The target is archease from Planctomycetota.

Target sequence: MAWELIDHTGDVGVTARAPTLEELFAESARAMFSIIAEGLAPASPAGTDSFAVAGSSPEEELRDFLSELLYRFSADRRMYVGFTAAPGKVDAAWELYDPVRHPLLTELKAVTYHQLEVVREGDFWKGRVIFDV

Starting nanobody, numbered sequentially rather than by an antibody scheme: QVQLVESGGGLVQAGDSLRLSCAASGRTDSLLALGWFRQAPGKERERVASIRLIKGKTDYADSVKGRFTISRDNAKRTLYLQMNTLKPEDTAVYYCAAYGLGNKYYWGQGTQVTVSS

Predicted structure:
Amino acid sequence: MAWELIDHTGDVGVTARAPTLEELFAESARAMFSIIAEGLAPASPAGTDSFAVAGSSPEEELRDFLSELLYRFSADRRMYVGFTAAPGKVDAAWELYDPVRHPLLTELKAVTYHQLEVVREGDFWKGRVIFDV
Amino acid sequence: QVQLVESGGGLVQAGDSLRLSCAASGRTDSLLALGWFRQAPGKERERVASIRLIKGKTDYADSVKGRFTISRDNAKRTLYLQMNTLKPEDTAVYYCAAYGLGNKYYWGQGTQVTVSS
């Protein structure tokens, strides 16, 4: 599993590769939250949210998935600390945001459509997502 | 895949200055923050100073504000900690740390700083 940071011309984003679409979603979300904050001292998760992955519109689904997580972080203070891919879904474990355990690094304002890409390349899925900072 | 090597520790007198260096190598283009931590005997490791690589914000522990300065030289891939007006309570092993994409942490081996009164 590999991903790379995109940081040029004021844009911040990630590329990711995964063997399944669900794993691509999980890894993209893990990368997004690692940009937002550190997880120096993980605690027991307070809950888990579940998100369907249909695959019929993978680019739109990925952007909507990441946007929903970002919204729940900003609105409900859900710091997503773990992701589990399974057929047809991703489970996202969260704990309440704590600035001691989760020192903030970067404010992400939005998950954009800019250069949004989810494609199958051989045995892997590749994704690219750019964030508004 | 990021390697960090500290240098510059030693024994100094209270009131002296000391500059720590941390050379970074490997795949540093996915790093999101760099920092210095310290651990005194019998105490938990604490963050001393950090620099966020997106937008460049720095943060300091209250105990070192105004005395310590974190900086970096991107061309040399080197992180610095300038420590002025050292006190015996600054005695600790100092660690260079990097935080990268995917919630990955990288640590140096540590360098001892001892401040005698």
């Amino acid at each position: 599993m590999a991903w790379e940071l995109i940081d040029h011309t004021g844009d911040v984003g990630v590329t990711a590769r995964a063997p399944t679409l669900e794993e691509l979603f999980a890894e993209s979300a893990r990368a997004m939250f690692s940009i937002i904050a550190e997880g120096l001292a993980p605690a027991s998760p307070a809950g888990t949210d579940s998100f369907a992955v249909a695959g019929s519109s993978p680019e739109e689904e990925l952007r909507d998935f990441l946007s929903e997580l970002l919204y729940r972080f900003s609105a409900d203070r859900r710091m997503y600390v773990g992701f589990t891919a399974a057929p047809g879904k991703v489970d996202a474990a969260w704990e309440l945001y704590d600035p001691v355990r989760h020192p903030l690094l970067t404010e992400l304002k939005a998950v954009t459509y800019h250069q949004l890409e989810v494609v199958r390349e051989g045995d892997f899925w590749k994704g690219r997502v750019i964030f508004d900072v | 895949q990021v390697q960090l090597v500290e240098s510059g520790g030693g024994l100094v007198q209270a009131g002296d200055s000391l500059r720590l260096s941390c050379a970074a190598s490997g795949r540093t283009d996915s790093l999101l923050a760099l920092g210095w931590f310290r651990q005194a005997p019998g105490k938990e490791r604490e963050r001393v100073a950090s620099i966020r690589l997106i937008k460049g914000k720095t943060d300091y522990a209250d105990s070192v504000k105004g005395r310590f300065t974190i900086s970096r030289d991107n061309a040399k891939r080197t992180l610095y900690l300038q420590m002025n007006t050292l006190k015996p309570e600054d005695t600790a092993v100092y660690y260079c740390a990097a935080y990268g994409l995917g919630n990955k942490y990288y640590w140096g081996q540590g360098t001892q700083v001892t401040v005698s009164s």

Nothing here was measured; every structure and every effect on binding is a prediction.

The first candidate puts glycine in place of Asn103, a residue in the nanobody's CDR3 that hydrogen-bonds to the backbone of target Gly39. Predicted binding is enhanced, and the mutation is kept. The glycine only grazes the target's Ser34 and Leu40, but the nanobody's Leu32 now rests against Ser34. Losing the side chain may let the loop settle more comfortably.

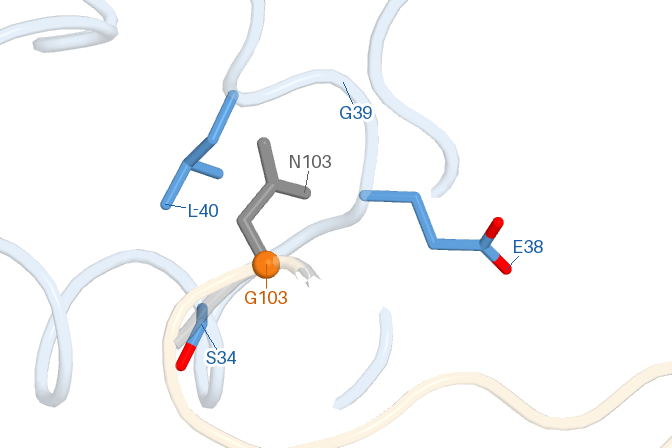
Glycine in place of Asn103 near target Ser34, Glu38, Gly39 and Leu40, with the old side chain in gray, the new in orange and the target's residues in blue. Only one of the repeated predictions is pictured each time, with dashes for its possible hydrogen bonds; the description keeps to bonds found in a majority of the models.

Next comes alanine in place of Gly100, a CDR3 residue that brushes target Ser34. This candidate is predicted to be affinity-enhancing and is carried forward. The contacts do not explain why: alanine touches Ser34 just as lightly, and the nanobody's Ile54 loses contact with target Thr106. Alanine may steady the loop by restricting its backbone.

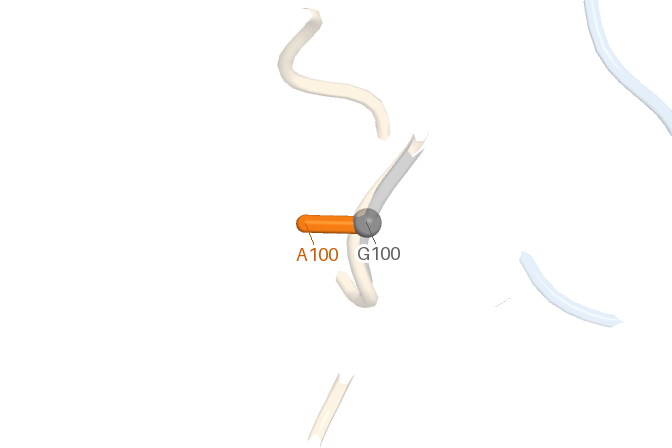
Alanine in place of Gly100, with no target residue close enough to be drawn.

One candidate pairs alanine in place of Asp29 with proline in place of Tyr99. Asp29, in CDR1, skims target Leu5. Tyr99, in CDR3, lies against the target's Ser34, Glu38 and Leu105 and hydrogen-bonds to the backbone of Ser34 and Ala37. Compared with the best design so far, the pair is predicted to reduce affinity sharply. No reliable binding pose emerges. Losing the tyrosine is the likelier cause, though the mutations cannot be separated.

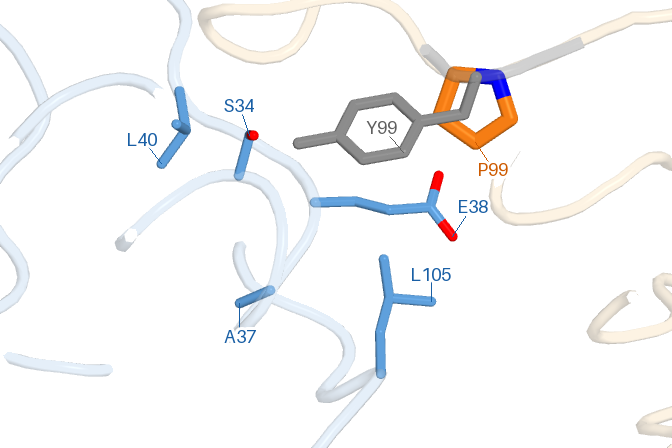
Proline in place of Tyr99, laid onto the earlier design's pose, near target Ser34, Ala37, Glu38 and Leu105.

Methionine in place of Tyr99 changes that same packing and hydrogen-bonding residue alone. The model suggests that this leaves affinity far lower than before, and the nanobody cannot be placed with confidence. Methionine is hydrophobic, but it has neither a flat ring nor a hydrogen-bond donor, and the site probably needs more than hydrophobicity.

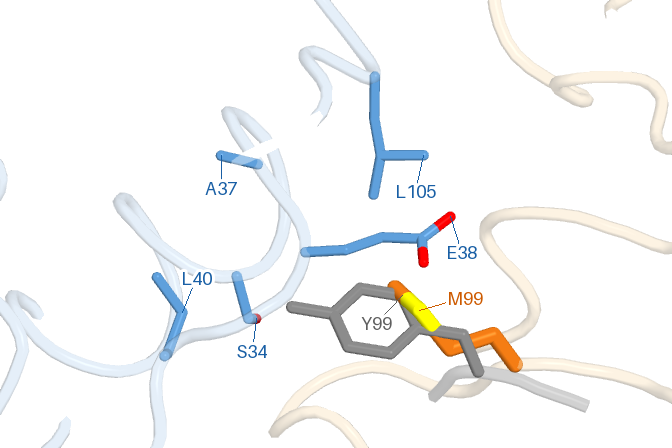
Methionine in place of Tyr99, near target Ser34, Ala37, Glu38 and Leu105.

Histidine in place of Tyr99 is tried together with glutamine in place of Arg27, a CDR1 residue lightly touching the target's Trp3 and Glu4. Predicted binding is greatly diminished, and the pose is uncertain. Histidine's ring may be too small and polar to cover the patch that tyrosine does, although the change at Arg27 could contribute.

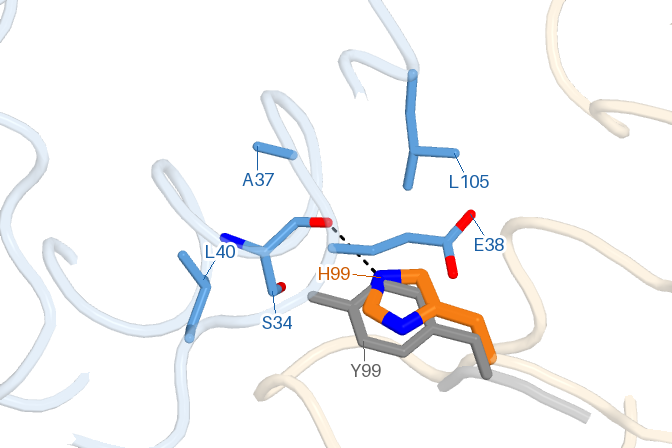
Histidine in place of Tyr99, near target Ser34, Ala37, Glu38 and Leu105.

In CDR1, the next candidate has leucine in place of Ala33, which only just reaches target Leu105. It is predicted to be strongly affinity-enhancing and becomes the best design so far. The leucine packs against Leu105, apparently filling space that alanine leaves open. Extending a small side chain toward a hydrophobic neighbor can bury more nonpolar surface without demanding a polar partner.

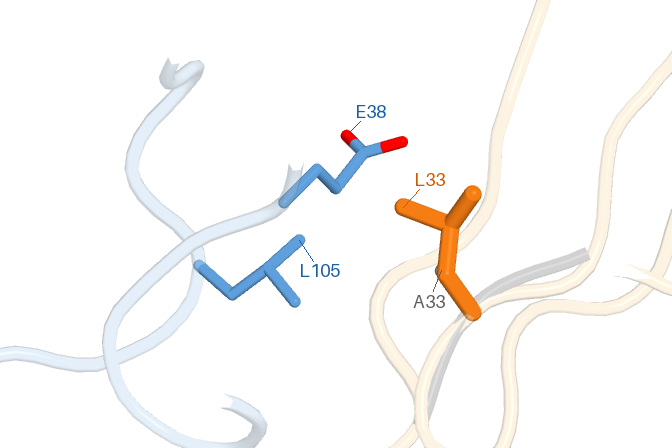
Leucine in place of Ala33, beside target Glu38 and Leu105.

Tyrosine in place of Leu101 alters a CDR3 residue that nestles among the target's Trp3, Glu4, Leu5, Val14, Ala31 and Ile35. Relative to the best design so far, it is predicted to reduce affinity severely. The model finds no convincing pose. This largely hydrophobic pocket probably has too little room for a rigid ring tipped with a hydroxyl.

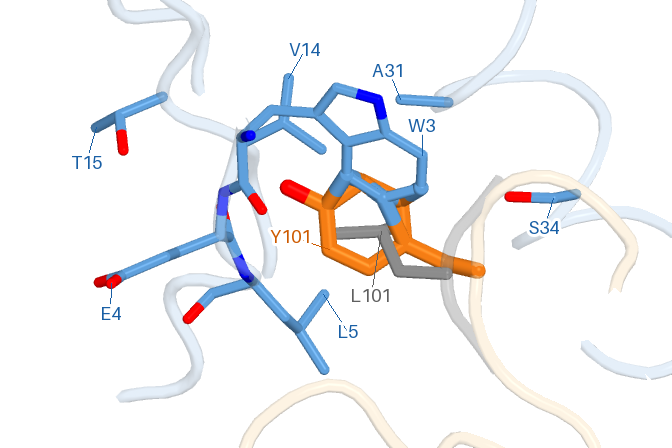
Tyrosine in place of Leu101, among target Trp3, Leu5, Val14 and Ala31.

Another candidate combines alanine in place of Leu33, the residue against target Leu105, with glutamate in place of Lys104, a CDR3 residue with no lasting target contact. The model suggests that affinity ends up lower than before. Alanine makes only glancing contact with the target's Glu38 and Leu105, the glutamate finds no steady partner, and the nanobody's Tyr99 adds packing with target Ala37. The loss fits the earlier benefit of leucine, though the charge reversal may also matter.

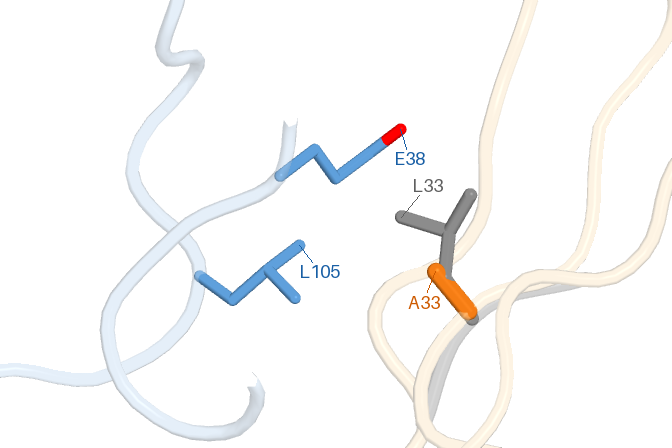
Alanine in place of Leu33, beside target Glu38 and Leu105.

Glutamine in place of Tyr99 swaps the ring lying on the target's Ser34, Glu38 and Leu105 for a flexible amide. Predicted binding is much diminished. Glutamine packs only against Glu38 and makes neither backbone hydrogen bond. New contacts from the nanobody's Leu33 to target Glu38 and from its Arg52 to the backbone of target Leu104 do not compensate. A hydrogen-bonding group without a broad ring seems insufficient here.

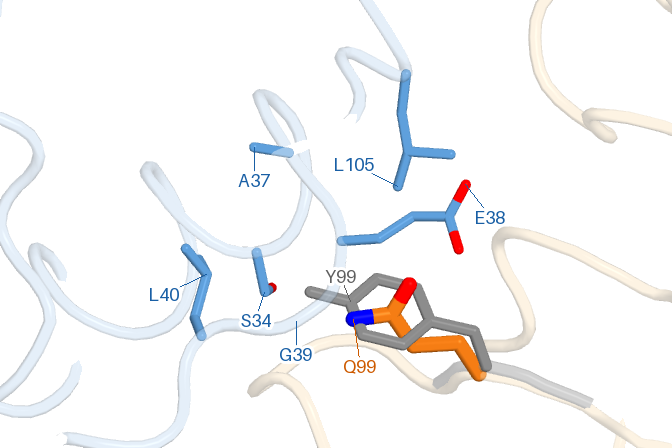
Glutamine in place of Tyr99, near target Ser34, Ala37, Glu38 and Leu105.

Glutamine in place of Ser30 lengthens a CDR1 residue that grazes the target's Trp3, Glu4 and Leu5. The candidate is predicted to be roughly affinity-preserving, and the serine stays. Glutamine does hydrogen-bond to the backbone of Trp3, but such a bond may barely repay the cost of displacing water and ordering a flexible side chain.

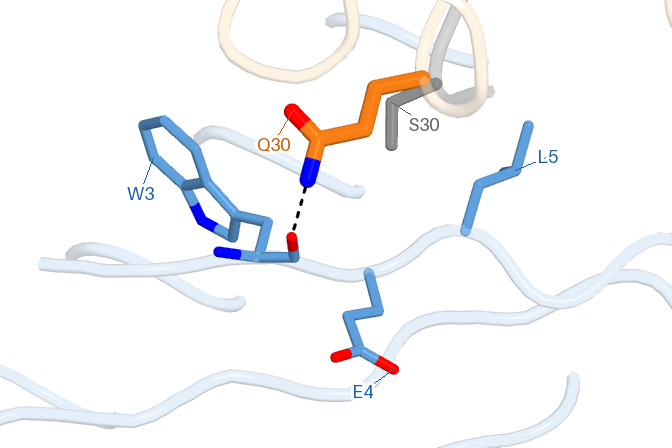
Glutamine in place of Ser30, beside target Trp3, Glu4 and Leu5.

The next candidate carries asparagine in place of Gly56, a CDR2 residue with no steady target contact, and tryptophan in place of Tyr99, on the patch around target Ser34. Compared with the best design so far, it is predicted to enhance affinity, and both mutations are kept. Tryptophan retains the hydrogen bond to the Ser34 backbone, gives up the one to Ala37, and spreads over the target's Ser34, Ala37, Glu38, Gly39 and Leu105. The nanobody's Leu33 now packs against target Glu38, and its Ile54 regains target Thr106. Asn56 has no steady partner, so the larger ring is a plausible explanation, but neither mutation is tested alone.

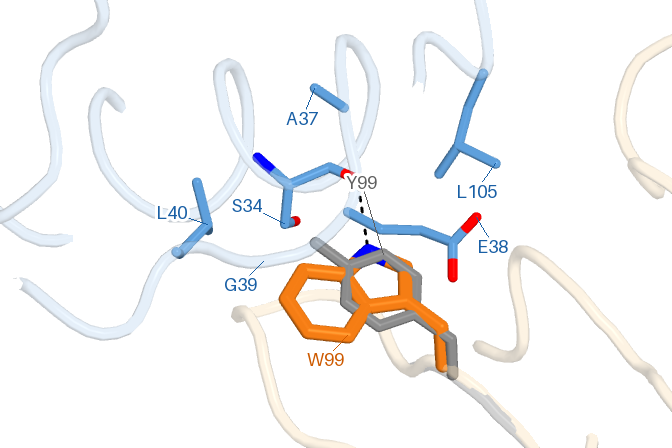
Tryptophan in place of Tyr99, near target Ser34, Ala37, Glu38, Gly39 and Leu105.

Tyrosine in place of Ile54 changes a CDR2 residue seated against the target's Asp7, Val12 and Thr106. The model suggests that this leaves affinity far lower. Tyrosine exchanges those partners for target Val133. The nanobody's Arg52 gains a hydrogen bond to the backbone of target Leu104, but its Trp99 loses target Leu105. The ring probably cannot fit where isoleucine sits and shifts the surrounding interface.

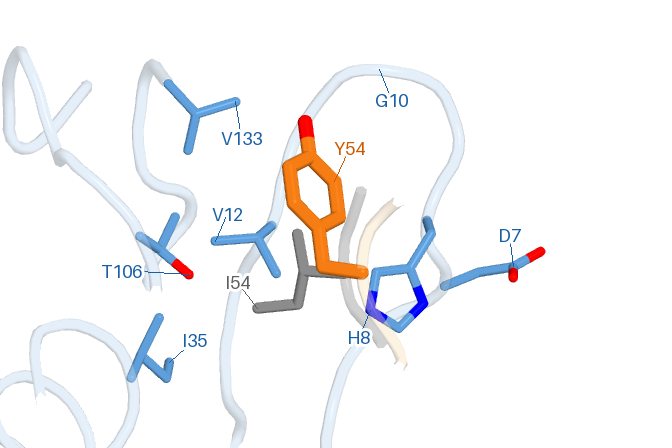
Tyrosine in place of Ile54, near target Asp7, Val12, Thr106 and Val133.

Arginine in place of Leu101 returns to the pocket lined by the target's Trp3, Leu5, Val14 and Ile35. Predicted binding is heavily diminished, with no dependable pose. Burying a long, charged side chain among nonpolar groups is likely to be costly, even with target Glu4 nearby.

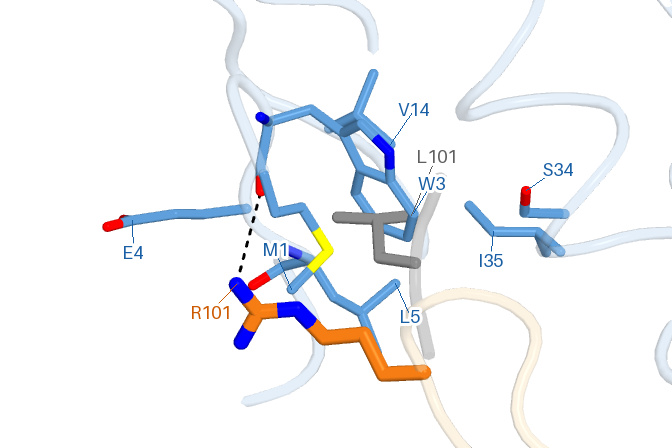
Arginine in place of Leu101, among target Trp3, Glu4, Leu5, Val14 and Ile35.

Methionine in place of Leu101 offers the same pocket an unbranched hydrophobic side chain. This candidate is predicted to be affinity-lowering, though less so than those with tyrosine or arginine. Methionine reaches all of leucine's partners, so the contacts alone do not explain the drop. Leucine's branched, less flexible shape may simply fit more snugly.

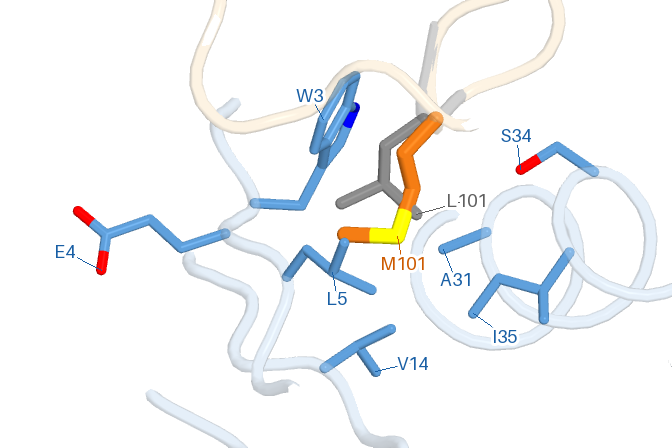
Methionine in place of Leu101, among target Trp3, Leu5, Val14, Ala31 and Ile35.

Aspartate in place of Arg52 reverses the charge of a CDR2 residue that lies along target Leu105 and hydrogen-bonds to its backbone. Against the best design so far, it is predicted to reduce affinity greatly. No trustworthy pose is found. Aspartate is short and cannot donate a hydrogen bond to a backbone carbonyl, so it probably fills neither of arginine's roles.

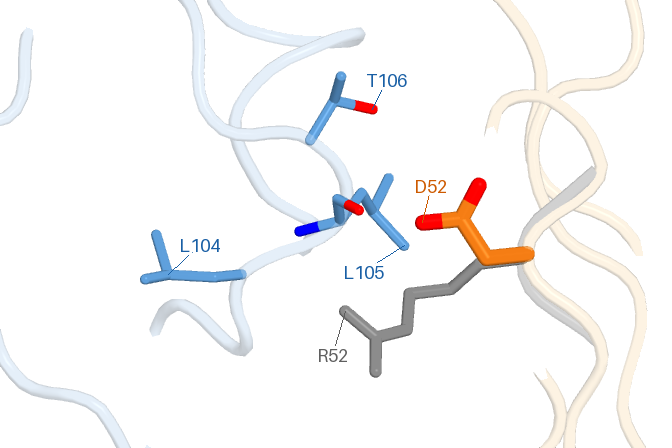
Aspartate in place of Arg52, laid onto the earlier design's pose, near target Leu104, Leu105 and Thr106.

A further candidate has lysine in place of Leu33, which packs against the target's Glu38 and Leu105, and arginine in place of Gly103, which skims target Ser34. The model suggests that affinity falls far below its previous level. Lysine keeps leucine's partners and forms a salt bridge with Glu38. Arginine lies against the target's Arg30 and Ser34 and hydrogen-bonds to the backbone of target Phe33 and Ala37.

Elsewhere, however, the nanobody's framework Arg47 loses its salt bridge with Glu38, its Tyr105 and Ile54 lose packing with Glu38 and Thr106 respectively, and its Asp29 comes close to the like-charged target Glu4. The new contacts appear to displace established ones, and neither mutation can be blamed alone.

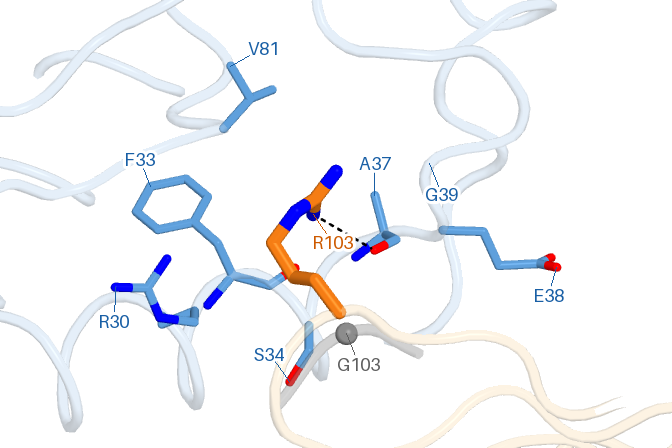
Arginine in place of Gly103, near target Arg30, Phe33, Ser34 and Ala37.

Arginine in place of Gly102 adds a side chain to a CDR3 residue whose backbone hydrogen-bonds to target Ser34. Predicted binding is diminished. That bond survives, and arginine packs against the target's Trp3 and Arg30 and forms a salt bridge with target Glu27. The nanobody's Arg27 gains packing with Trp3, while its Leu33 loses target Glu38. Repulsion from the nearby Arg30, or the loss of glycine's backbone freedom, may outweigh the gains.

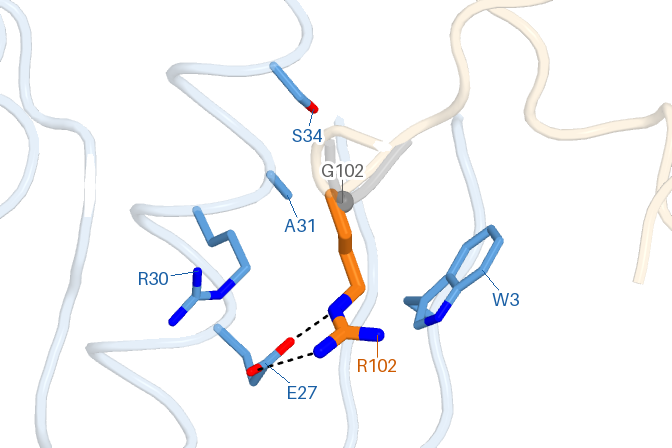
Arginine in place of Gly102, near target Trp3, Glu27, Arg30 and Ser34.

The best design overall has leucine in place of Ala33, asparagine in place of Gly56, tryptophan in place of Tyr99, alanine in place of Gly100 and glycine in place of Asn103. It is predicted to bind far better than the starting nanobody, with a confidently modelled interface.

Final sequence: QVQLVESGGGLVQAGDSLRLSCAASGRTDSLLLLGWFRQAPGKERERVASIRLIKNKTDYADSVKGRFTISRDNAKRTLYLQMNTLKPEDTAVYYCAAWALGGKYYWGQGTQVTVSS

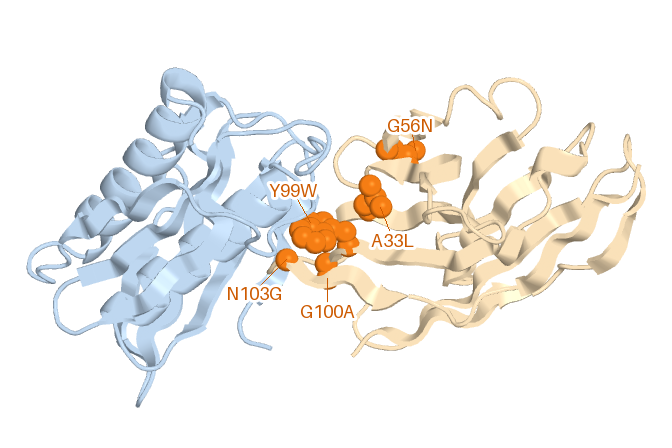
The whole final complex, with the target in pale blue, the nanobody in pale orange and the side chains that differ from the start as orange spheres.

Against this target, the predictions favor well-fitted hydrophobic side chains backed by hydrogen bonds to the target's backbone. Nanobody position 101 suits leucine, in the pocket formed by the target's Trp3, Leu5, Val14, Ala31 and Ile35. Position 99 suits a large aromatic donor, tyrosine or tryptophan, spanning target Ser34, Glu38 and Leu105. Leucine at 33 and arginine at 52 also cover Leu105, while isoleucine at 54 fits against target Val12 and Thr106. Small residues are favored around Leu101, with alanine at 100 and glycine at 102 and 103. The nanobody's Leu32, Arg47 and Tyr105 support the interface but are never varied.

The predictions argue against smaller or nonaromatic residues at 99, bulk or charge at 101, a large ring at 54, an acid at 52 and arginine at 102. An added hydrogen bond or salt bridge is no guarantee of higher predicted affinity, especially when it disturbs contacts already in place.